# Editing a minibinder against a Chitinophaga sigma factor

The target is a sigma-70 family RNA polymerase sigma factor from Chitinophaga.

Target sequence: MVMRDLFKRWQQGDEKAFREIFDTYWHSVFTILAQLTGSEADAEELAQDIFCSLWERKDLLLLQGELSHYLHRAAKIKAMQYHRNNSRRNAISVIEPGIAISSPLQYKELEIDLSQAIDLLKEPAREIFLLSHSRQLTQKEIAERTGVSVSMIKYHMTHTRHLLKKKLKHHL

Starting binder: NDDDDEEEEEILKLLEDIFDDIANDPKLTKEQKIEKGKYQFIKFYLLFGDEVDLKNLLKIKKNFLKKIQ

Co-folded model of the target and the binder:
């Protein structure tokens, strides 16, 4: 059964469909939140908020793609909001969990690891990445410079992002 | 597609808000603001790169760096 169909069953009044959604996705949503927040207790609360919001948006949400993609995006957004909210709270107060996360050495470690990962990219992926990020060229402009088709540029950019995400996941 | 734009706009707005918090933090030096901004940009690119146009992320980073000059 396609998970998008399950959400449509929920919207049509099938209460079992929402329970199936919750049972299917709760663990993956929680895992993303726990990894990104560093707190299982806060991750549980944020996961509950996401599913409560999905319940409340029953008749308002137009699901354009896979439900898993929607929920995992919501988890990533919640985690970034969580860190933002903690940073703002600590600007007013001394109490901040994870204050070492914002240390200058942590940013230096990311820059070193990123530079090393970029240096290991094979051509033409390395050149395409640098032209995109450092020179901010459009895909058409990159194609003209490198002789690589626009479709292959898109492939290389997507593939490189996934490789960097894997190599740098300990910084996320 | 208007719905895809709304999802991207939420992500971009969040990054802009985080950048504003960094830029306006009186406890940070200019160098620390640059480092924190670069860190957040990389996190957003790696986490959300399939959901946002890189050009829009780079524009937000460029505007942030101009603001803290």
């Amino acid at each position: 059964m396609v998970m998008r169909d399950l959400f449509k069953r929920w919207q049509q009044g099938d209460e079992k469909a929402f329970r199936e959604i919750f049972d299917t996705y709760w663990h993956s949503v929680f895992t993303i939140l726990a990894q990104l927040t560093g707190s299982e207790a806060d991750a549980e609360e944020l996961a509950q908020d996401i599913f409560c919001s999905l319940w409340e948006r029953k008749d308002l949400l137009l699901l354009q793609g896979e439900l898993s993609h929607y929920l995992h995006r919501a988890a990533k957004i919640k985690a970034m909001q969580y860190h933002r909210n903690n940073s703002r709270r600590n600007a007013i107060s001394v109490i901040e969990p994870g204050i070492a996360i914002s240390s200058p050495l942590q940013y230096k470690e990311l820059e070193i690891d990123l530079s090393q990962a970029i240096d290991l990219l094979k051509e033409p992926a390395r050149e395409i990445f640098l032209l995109s990020h450092s020179r901010q060229l459009t895909q058409k402009e990159i194609a003209e410079r490198t002789g690589v088709s626009v479709s292959m540029i898109k492939y290389h950019m997507t593939h490189t992002r996934h490789l960097l995400k894997k190599k740098l996941k300990h910084h996320l | 597609n208007d719905d895809d734009d709304e999802e991207e706009e939420e992500i971009l707005k969040l990054l802009e808000d985080i950048f504003d918090d960094i830029a306006n933090d009186p406890k940070l030096t200019k160098e620390q603001k640059i480092e924190k901004g670069k860190y957040q940009f990389i996190k957003f690119y790696l986490l959300f790169g399939d959901e946002v146009d890189l050009k829009n992320l780079l524009k937000i980073k460029k505007n942030f760096l101009k603001k803290i000059q």

All structures and binding changes described here are computed predictions, not laboratory measurements.

## Trial 1: E10T, L46N

With the starting design as the baseline, E10T with L46N sharply lowers predicted affinity. Beforehand, binder Glu10 in helix 1 rests on target Ile77, and binder Leu46 in helix 2 nestles among target Leu164, Lys165, Leu168 and Leu172. The variant cannot be placed reliably and is dropped. A polar asparagine probably suits that leucine-rich patch poorly.

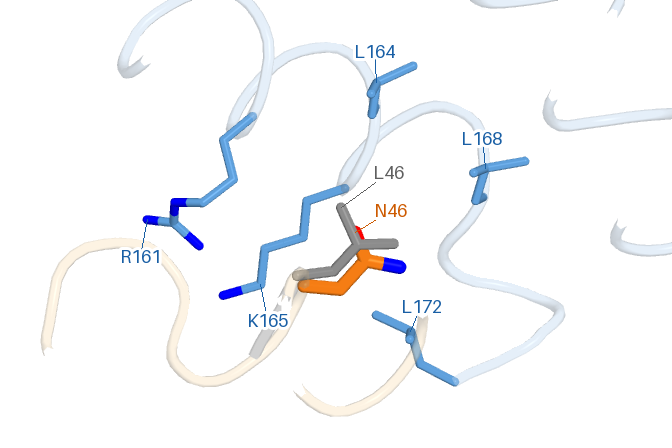
L46N, overlaid on the earlier pose, with the old side chain gray, the new one orange and target residues, including Leu164, Leu168 and Leu172, blue. The close-ups each come from a single predicted structure, whose polar contacts are dashed; the text counts only contacts that most of the models share.

## Trial 2: L14V, L46M, D50N

Predicted binding after L14V, L46M and D50N: greatly reduced. The edits shorten binder Leu14 beside target Gln81, reshape binder Leu46, and remove the charge that pairs binder Asp50 with target Arg161. Methionine is still hydrophobic, so shape or the lost charge may matter, but there is no reliable pose to check. The starting design stays.

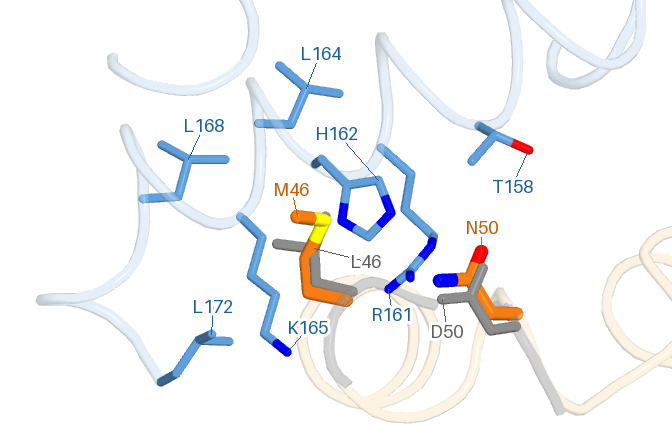
L46M and D50N, overlaid on the earlier pose, near target Arg161, His162, Leu164 and Leu168.

## Trial 3: E35Q, F48L, K55D

Introduced into the starting design, E35Q, F48L and K55D produce a gain in predicted binding. In binder helix 3, Lys55 has no steady partner, whereas Asp55 meets target Thr138 and hydrogen-bonds to the backbone of target Gln139, a role that suits a short carboxylate. Binder Leu48 keeps the phenylalanine's contacts with target Lys76 and Ile77 but not Met80, and binder Gln35 gives up a salt bridge to target Lys108. All three edits are carried forward.

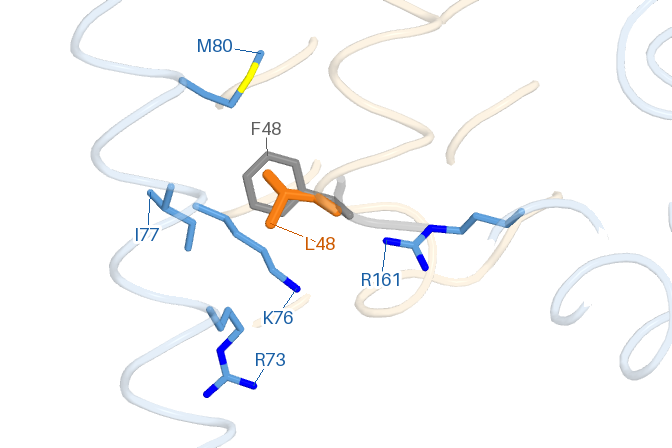
F48L beside target Lys76, Ile77 and Met80.

## Trial 4: D3E, Y45W, L47Q

With D3E, Y45W and L47Q, the binder is predicted to bind about as tightly as the best design so far. Binder Trp45 keeps the tyrosine's contacts with target Phe129, His133 and Arg161, adding Met157 and Leu164. Binder Gln47 loses the leucine's contact with target Leu36, while binder Glu3 settles against target Leu62. A gain and a loss in hydrophobic packing may cancel. The edits are not kept.

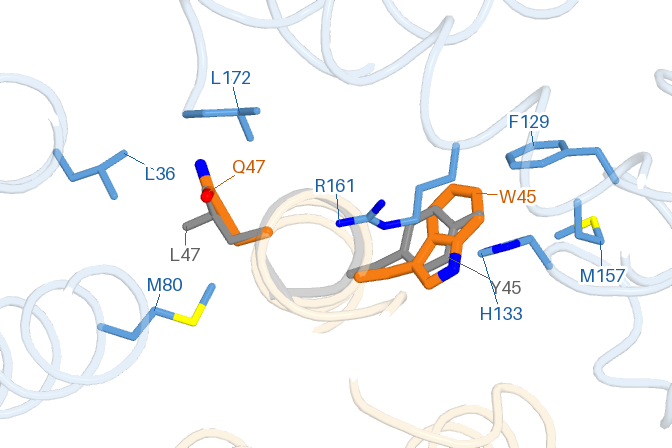
Y45W and L47Q with target Leu36, Met80, Phe129, His133 and Met157.

## Trial 5: L14R, K27S, Q35E

The modelled interaction of the L14R, K27S and Q35E variant loses much of its strength against the best design so far. Binder positions 14 and 27 let go of target Gln81 and Ala91 respectively, and the pose shifts, although binder Glu35 lies against target Tyr107. Arginine may be unwelcome on a helix that faces target Arg73 and Arg84. The variant is discarded.

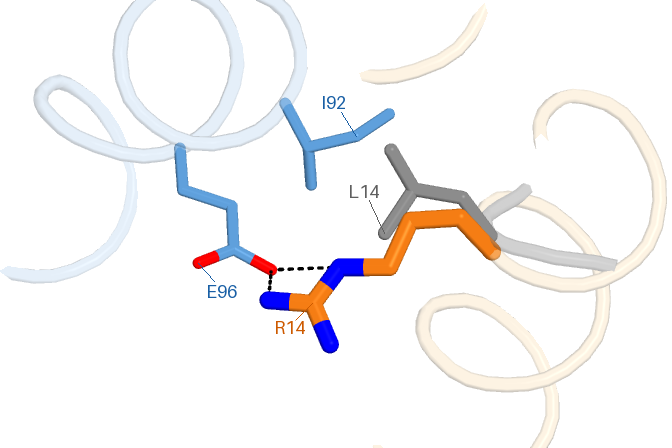
L14R near target Ile92 and Glu96, with the old binder overlaid on the new pose.

## Trial 6: L54K, L58H, K62R

With the best design so far as the baseline, L54K, L58H and K62R greatly lower predicted affinity. Binder Lys54 still touches target Met157, as the leucine does, but brings a positive charge close to target Arg161. That repulsion plausibly outweighs the new hydrogen bonds from binder His58 to target Ser132 and from binder Arg62 to the backbone of target Gln136. None of these helix 3 edits is kept.

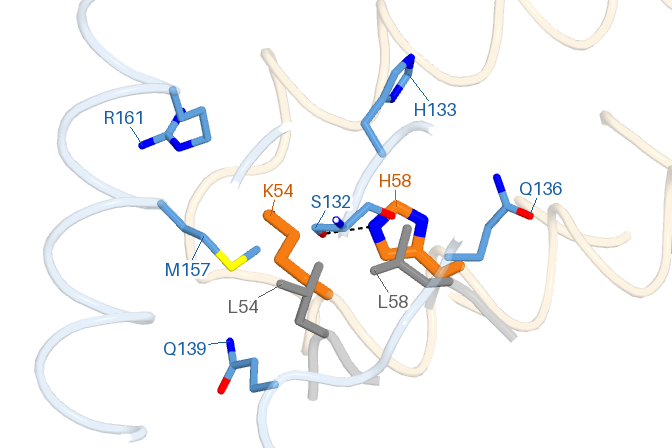
L58H and L54K with target Ser132, Gln136, Met157 and Arg161.

## Trial 7: F41E, Y45H, L48I

Computed binding after F41E, Y45H and L48I: reduced. Binder Tyr45 sits against target Phe129, His133 and Arg161, but the smaller histidine only grazes that site. Binder Glu41 gains a hydrogen bond to target His133, and binder Ile48 trades target Ile77 for Met80. Thinner packing at binder position 45 is a likely cause, though it is not tested alone. The edits are dropped.

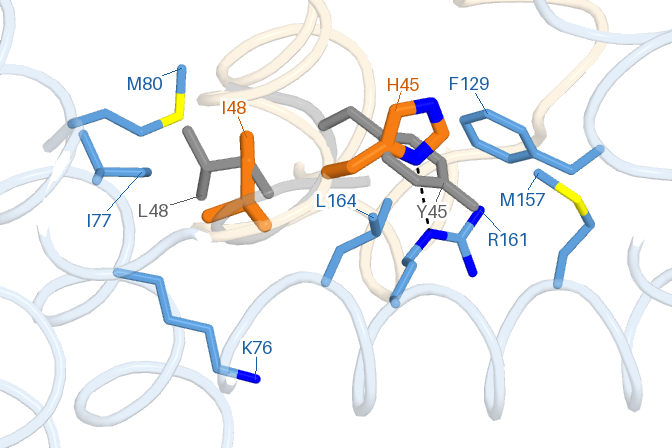
Y45H and L48I with target Lys76, Met80, Phe129 and Arg161.

## Trial 8: E7F, Y45W, L54E

Introduced into the best design so far, E7F, Y45W and L54E produce a gain in predicted binding. The larger ring of binder Trp45 adds target Met157 and Thr160 to the tyrosine's partners. Binder Glu54 leaves target Met157 and forms a salt bridge with target Arg161, complementing the charge that lysine faces in trial 6. Binder Phe7 exchanges a salt bridge to target Arg73 for packing against target Tyr70, Arg73 and Ile77. All three are carried forward, their separate contributions unresolved.

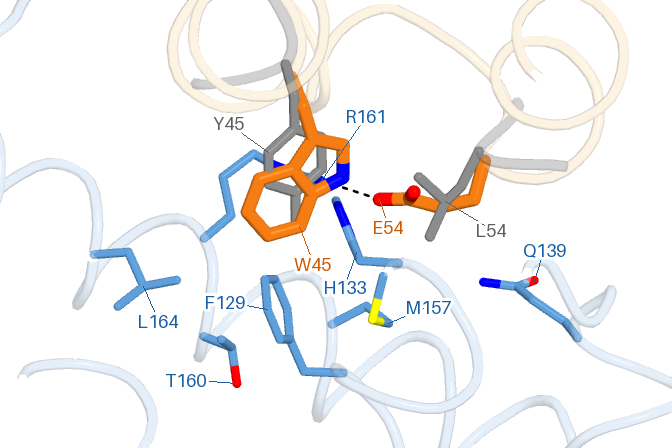
Y45W and L54E among target Phe129, His133, Gln139, Met157 and Arg161.

## Trial 9: I11Y, F41W, K43A

With I11Y, F41W and K43A, the binder is expected to hold the target more loosely. Binder Tyr11 reaches target Arg73 as well as Ile77, and binder Trp41 adds a hydrogen bond to target His133. Binder Ala43, however, hardly reaches target Leu172, where the lysine's long chain rests. The pose shifts, perhaps to accommodate the bulkier rings, and the variant is set aside.

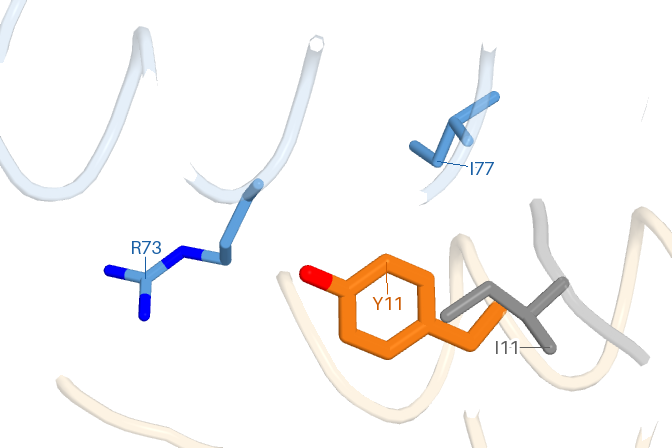
I11Y beside target Arg73 and Ile77.

## Trial 10: D17E, L46D, E51S

The predicted interaction of the D17E, L46D and E51S variant is far weaker than that of the best design so far. Binder Asp46 loses the leucine's whole grip on target Leu164, Lys165, Leu168 and Leu172, and the binder moves. Burying a carboxylate there is probably too costly. Binder Glu17 gains a salt bridge to target Arg84, while binder Ser51 swaps one with target Arg73 for a hydrogen bond to target Lys76. Nothing is kept.

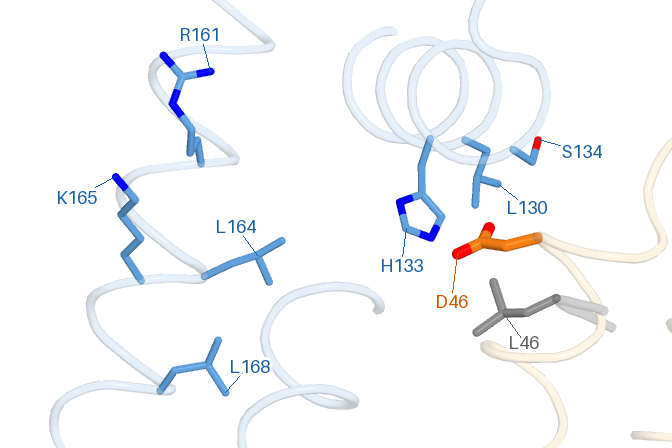
L46D with target Arg161, Leu164, Lys165 and Leu168.

## Trial 11: I42F, K62H

Relative to the best design so far, I42F with K62H sharply lowers computed affinity. Binder Ile42 touches target Leu110, and phenylalanine extends to target Leu114, Phe129, Leu164 and Leu168. Meanwhile, binder Leu46 loses target Leu168, suggesting that the ring crowds its neighbour despite making more contacts itself. Binder His62 also loses the lysine's hydrogen bond to the backbone of target Gln136. Both edits are dropped.

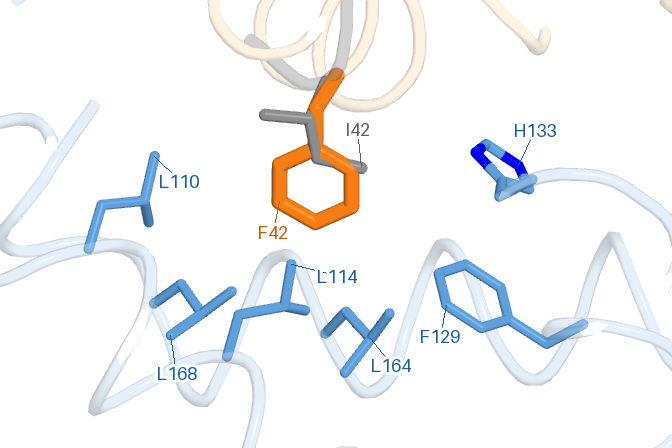
I42F among target Leu110, Leu114, Phe129, Leu164 and Leu168.

## Trial 12: N1S, E51D

Predicted binding after N1S and E51D: essentially unchanged. Binder position 1 has no steady target contact with either side chain. The shorter acid at binder position 51 moves its salt bridge from target Arg73 to Lys76, so one basic partner seems able to replace the other. The best design so far stays as it is.

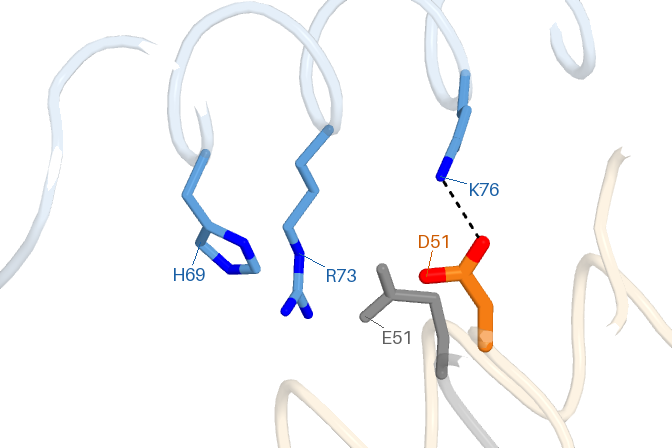
E51D near target His69, Arg73 and Lys76.

## Trial 13: F7S, L58M

Introduced into the best design so far, F7S and L58M produce a gain in modelled binding. Binder Leu58 lies along target Gln136, Leu137 and Thr138, whereas methionine reaches target Ser132, His133 and Gln136, where its flexible, unbranched chain may fit better. Binder Ser7 keeps target Arg73 but loses Tyr70 and Ile77, suggesting that the phenylalanine ring is dispensable. Both edits are carried forward.

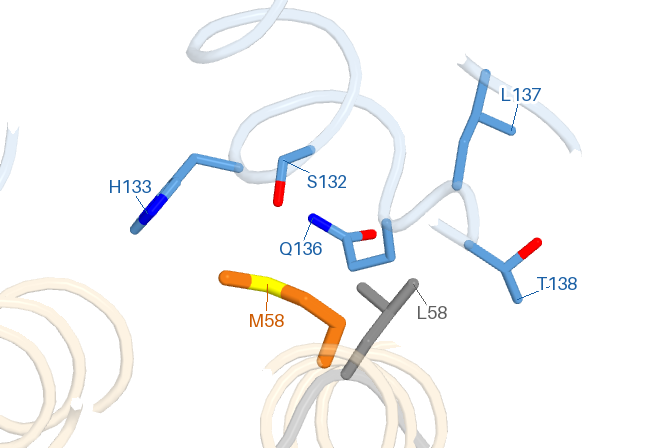
L58M with target Ser132, His133, Gln136, Leu137 and Thr138.

## Trial 14: L14R, L47F, L65N

With L14R, L47F and L65N, the binder is predicted to bind much more loosely. As in trial 5, binder Arg14 loses target Gln81 and the pose shifts, which casts suspicion on the shared edit. Binder Phe47 also trades target Leu36 for Lys165 while keeping Leu172. Binder position 65 only brushes target Gln136 before and after. The variant is discarded.

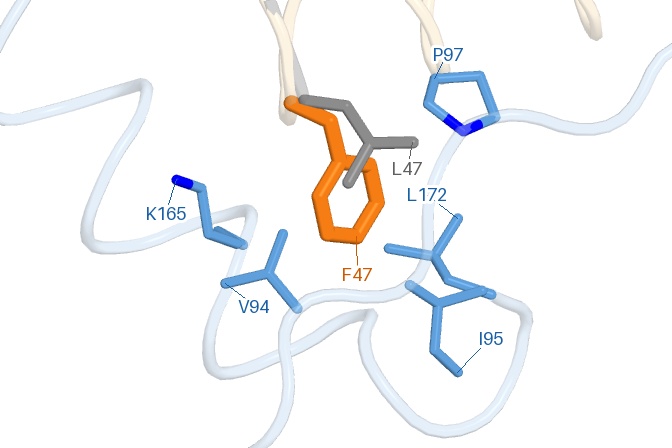
L47F near target Lys165 and Leu172, with the old binder overlaid on the new pose.

## Trial 15: D5L, S7G, L47Q

The computed interaction of the D5L, S7G and L47Q variant loses strength against the best design so far. Binder Leu5 picks up target Ala74, but binder Gly7 loses target Arg73, and the salt bridge from binder Asp4 to that arginine disappears. Glycine may loosen the start of helix 1. Binder Gln47 trades target Leu172 for Met80, placing an amide in hydrophobic surroundings. The edits are not kept.

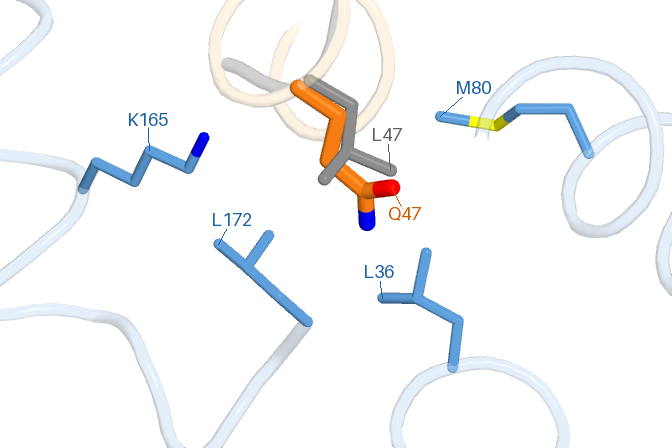
L47Q with target Leu36, Met80, Lys165 and Leu172.

## Trial 16: W45Y, L47M, D55K

With the best design so far as the baseline, W45Y, L47M and D55K lower predicted affinity. Binder Tyr45 lacks the tryptophan's contacts with target Phe129, Met157 and Thr160, and binder Lys55 lets go of target Thr138 and Gln139. Binder Met47 keeps the leucine's partners and adds target Met80, so the two reversions seem the likelier causes. All three are dropped.

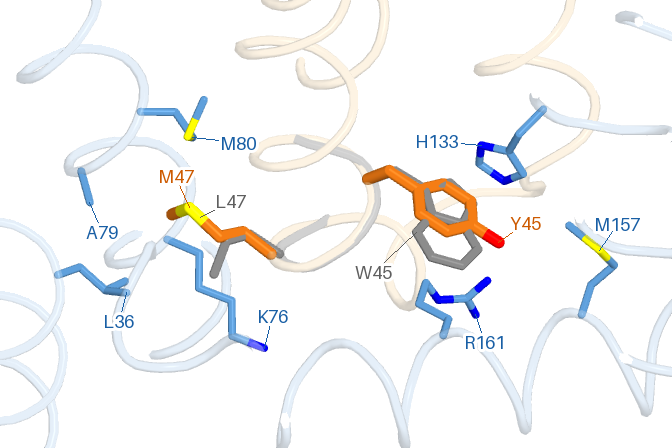
W45Y and L47M with target Leu36, Met80, His133, Met157 and Arg161.

## Trial 17: L48F, K62H

Modelled binding after L48F and K62H: reduced. Binder Phe48 regains target Met80, and binder His62 hydrogen-bonds to target Gln136 in place of the lysine's packing. Elsewhere, binder Phe41 loses target His133 and binder Trp45 loses target Thr160. The larger side chain at position 48 may disturb how helix 2 sits, consistent with trial 3, but K62H also features in the loss in trial 11. Neither is kept.

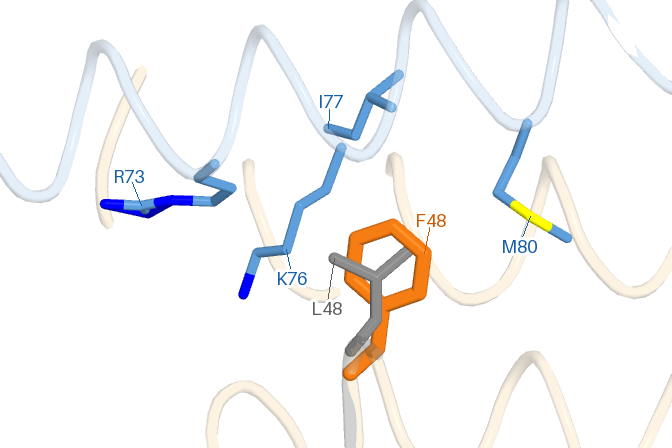
L48F beside target Arg73, Lys76, Ile77 and Met80.

## Trial 18: E10R, D21E, Y39N

Introduced into the best design so far, E10R, D21E and Y39N produce a loss in predicted binding. Binder Asn39 stays against target Tyr107 and Leu110, hydrogen-bonding to the former's backbone, but loses target Gln106. Binder Arg10 leaves target Ile77, while binder Glu21 adds a salt bridge to target Arg88. Lost packing and a positive charge facing a basic surface may outweigh that addition. The edits are dropped.

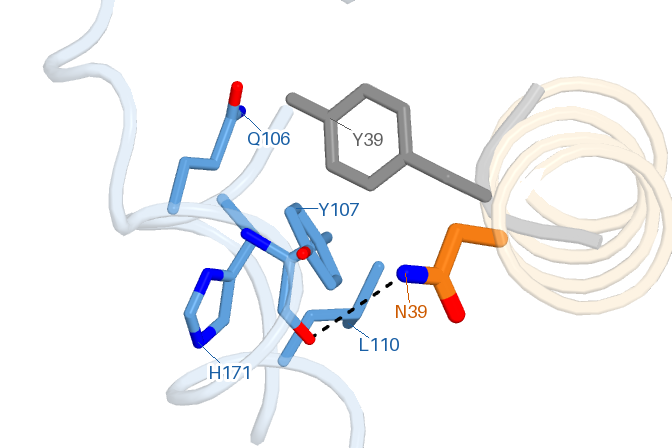
Y39N with target Gln106, Tyr107, Leu110 and His171.

## The final design

The best design overall comes from trial 13 and carries E7S, E35Q, Y45W, F48L, L54E, K55D and L58M relative to the start. Its predicted binding is far better than the starting design's, and its interface is modelled with confidence.

Final sequence: NDDDDESEEEILKLLEDIFDDIANDPKLTKEQKIQKGKYQFIKFWLLLGDEVDEDNLMKIKKNFLKKIQ

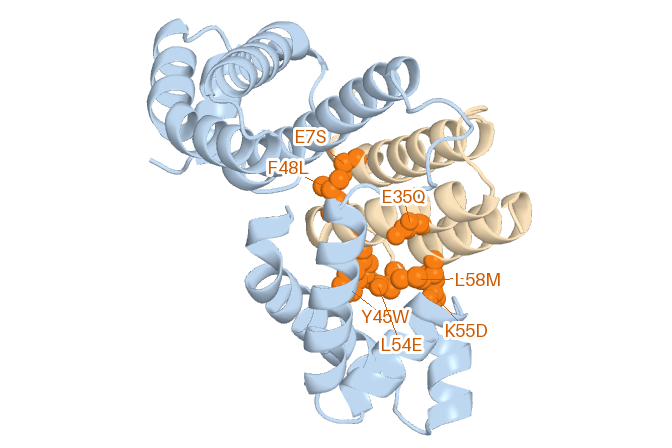
The final complex, with the target pale blue, the binder pale orange and the side chains that differ from the start as orange spheres.

## What this target wants from a binder

The predictions favor a closely fitted hydrophobic face on binder helix 2, although every trial combines edits, so individual preferences are inferred. That face uses binder Leu46 against target Leu164, Leu168 and Leu172, and binder Trp45 across target Phe129, His133 and Met157. Medium aliphatic side chains suit binder positions 42, 47 and 48, while binder Tyr39 covers target Gln106, Tyr107 and Leu110.

Around this core, the predictions favor acids. Binder Asp50 and Glu54 pair with target Arg161, an acid at binder position 51 with target Arg73 or Lys76, and binder Asp21 with target Arg84. Binder Asp55 engages the backbone of target Gln139. Further packing comes from binder Leu14 against target Gln81 and binder Met58 against target Ser132 and His133.

The predictions argue against replacing binder Leu46, adding positive charge at binder positions 14, 54 or 55, shrinking the ring at 45, or placing phenylalanine at 42, 47 or 48. Extra contacts from a bulkier side chain can come with lost contacts for its neighbours, so the favored design fits the whole surface at once.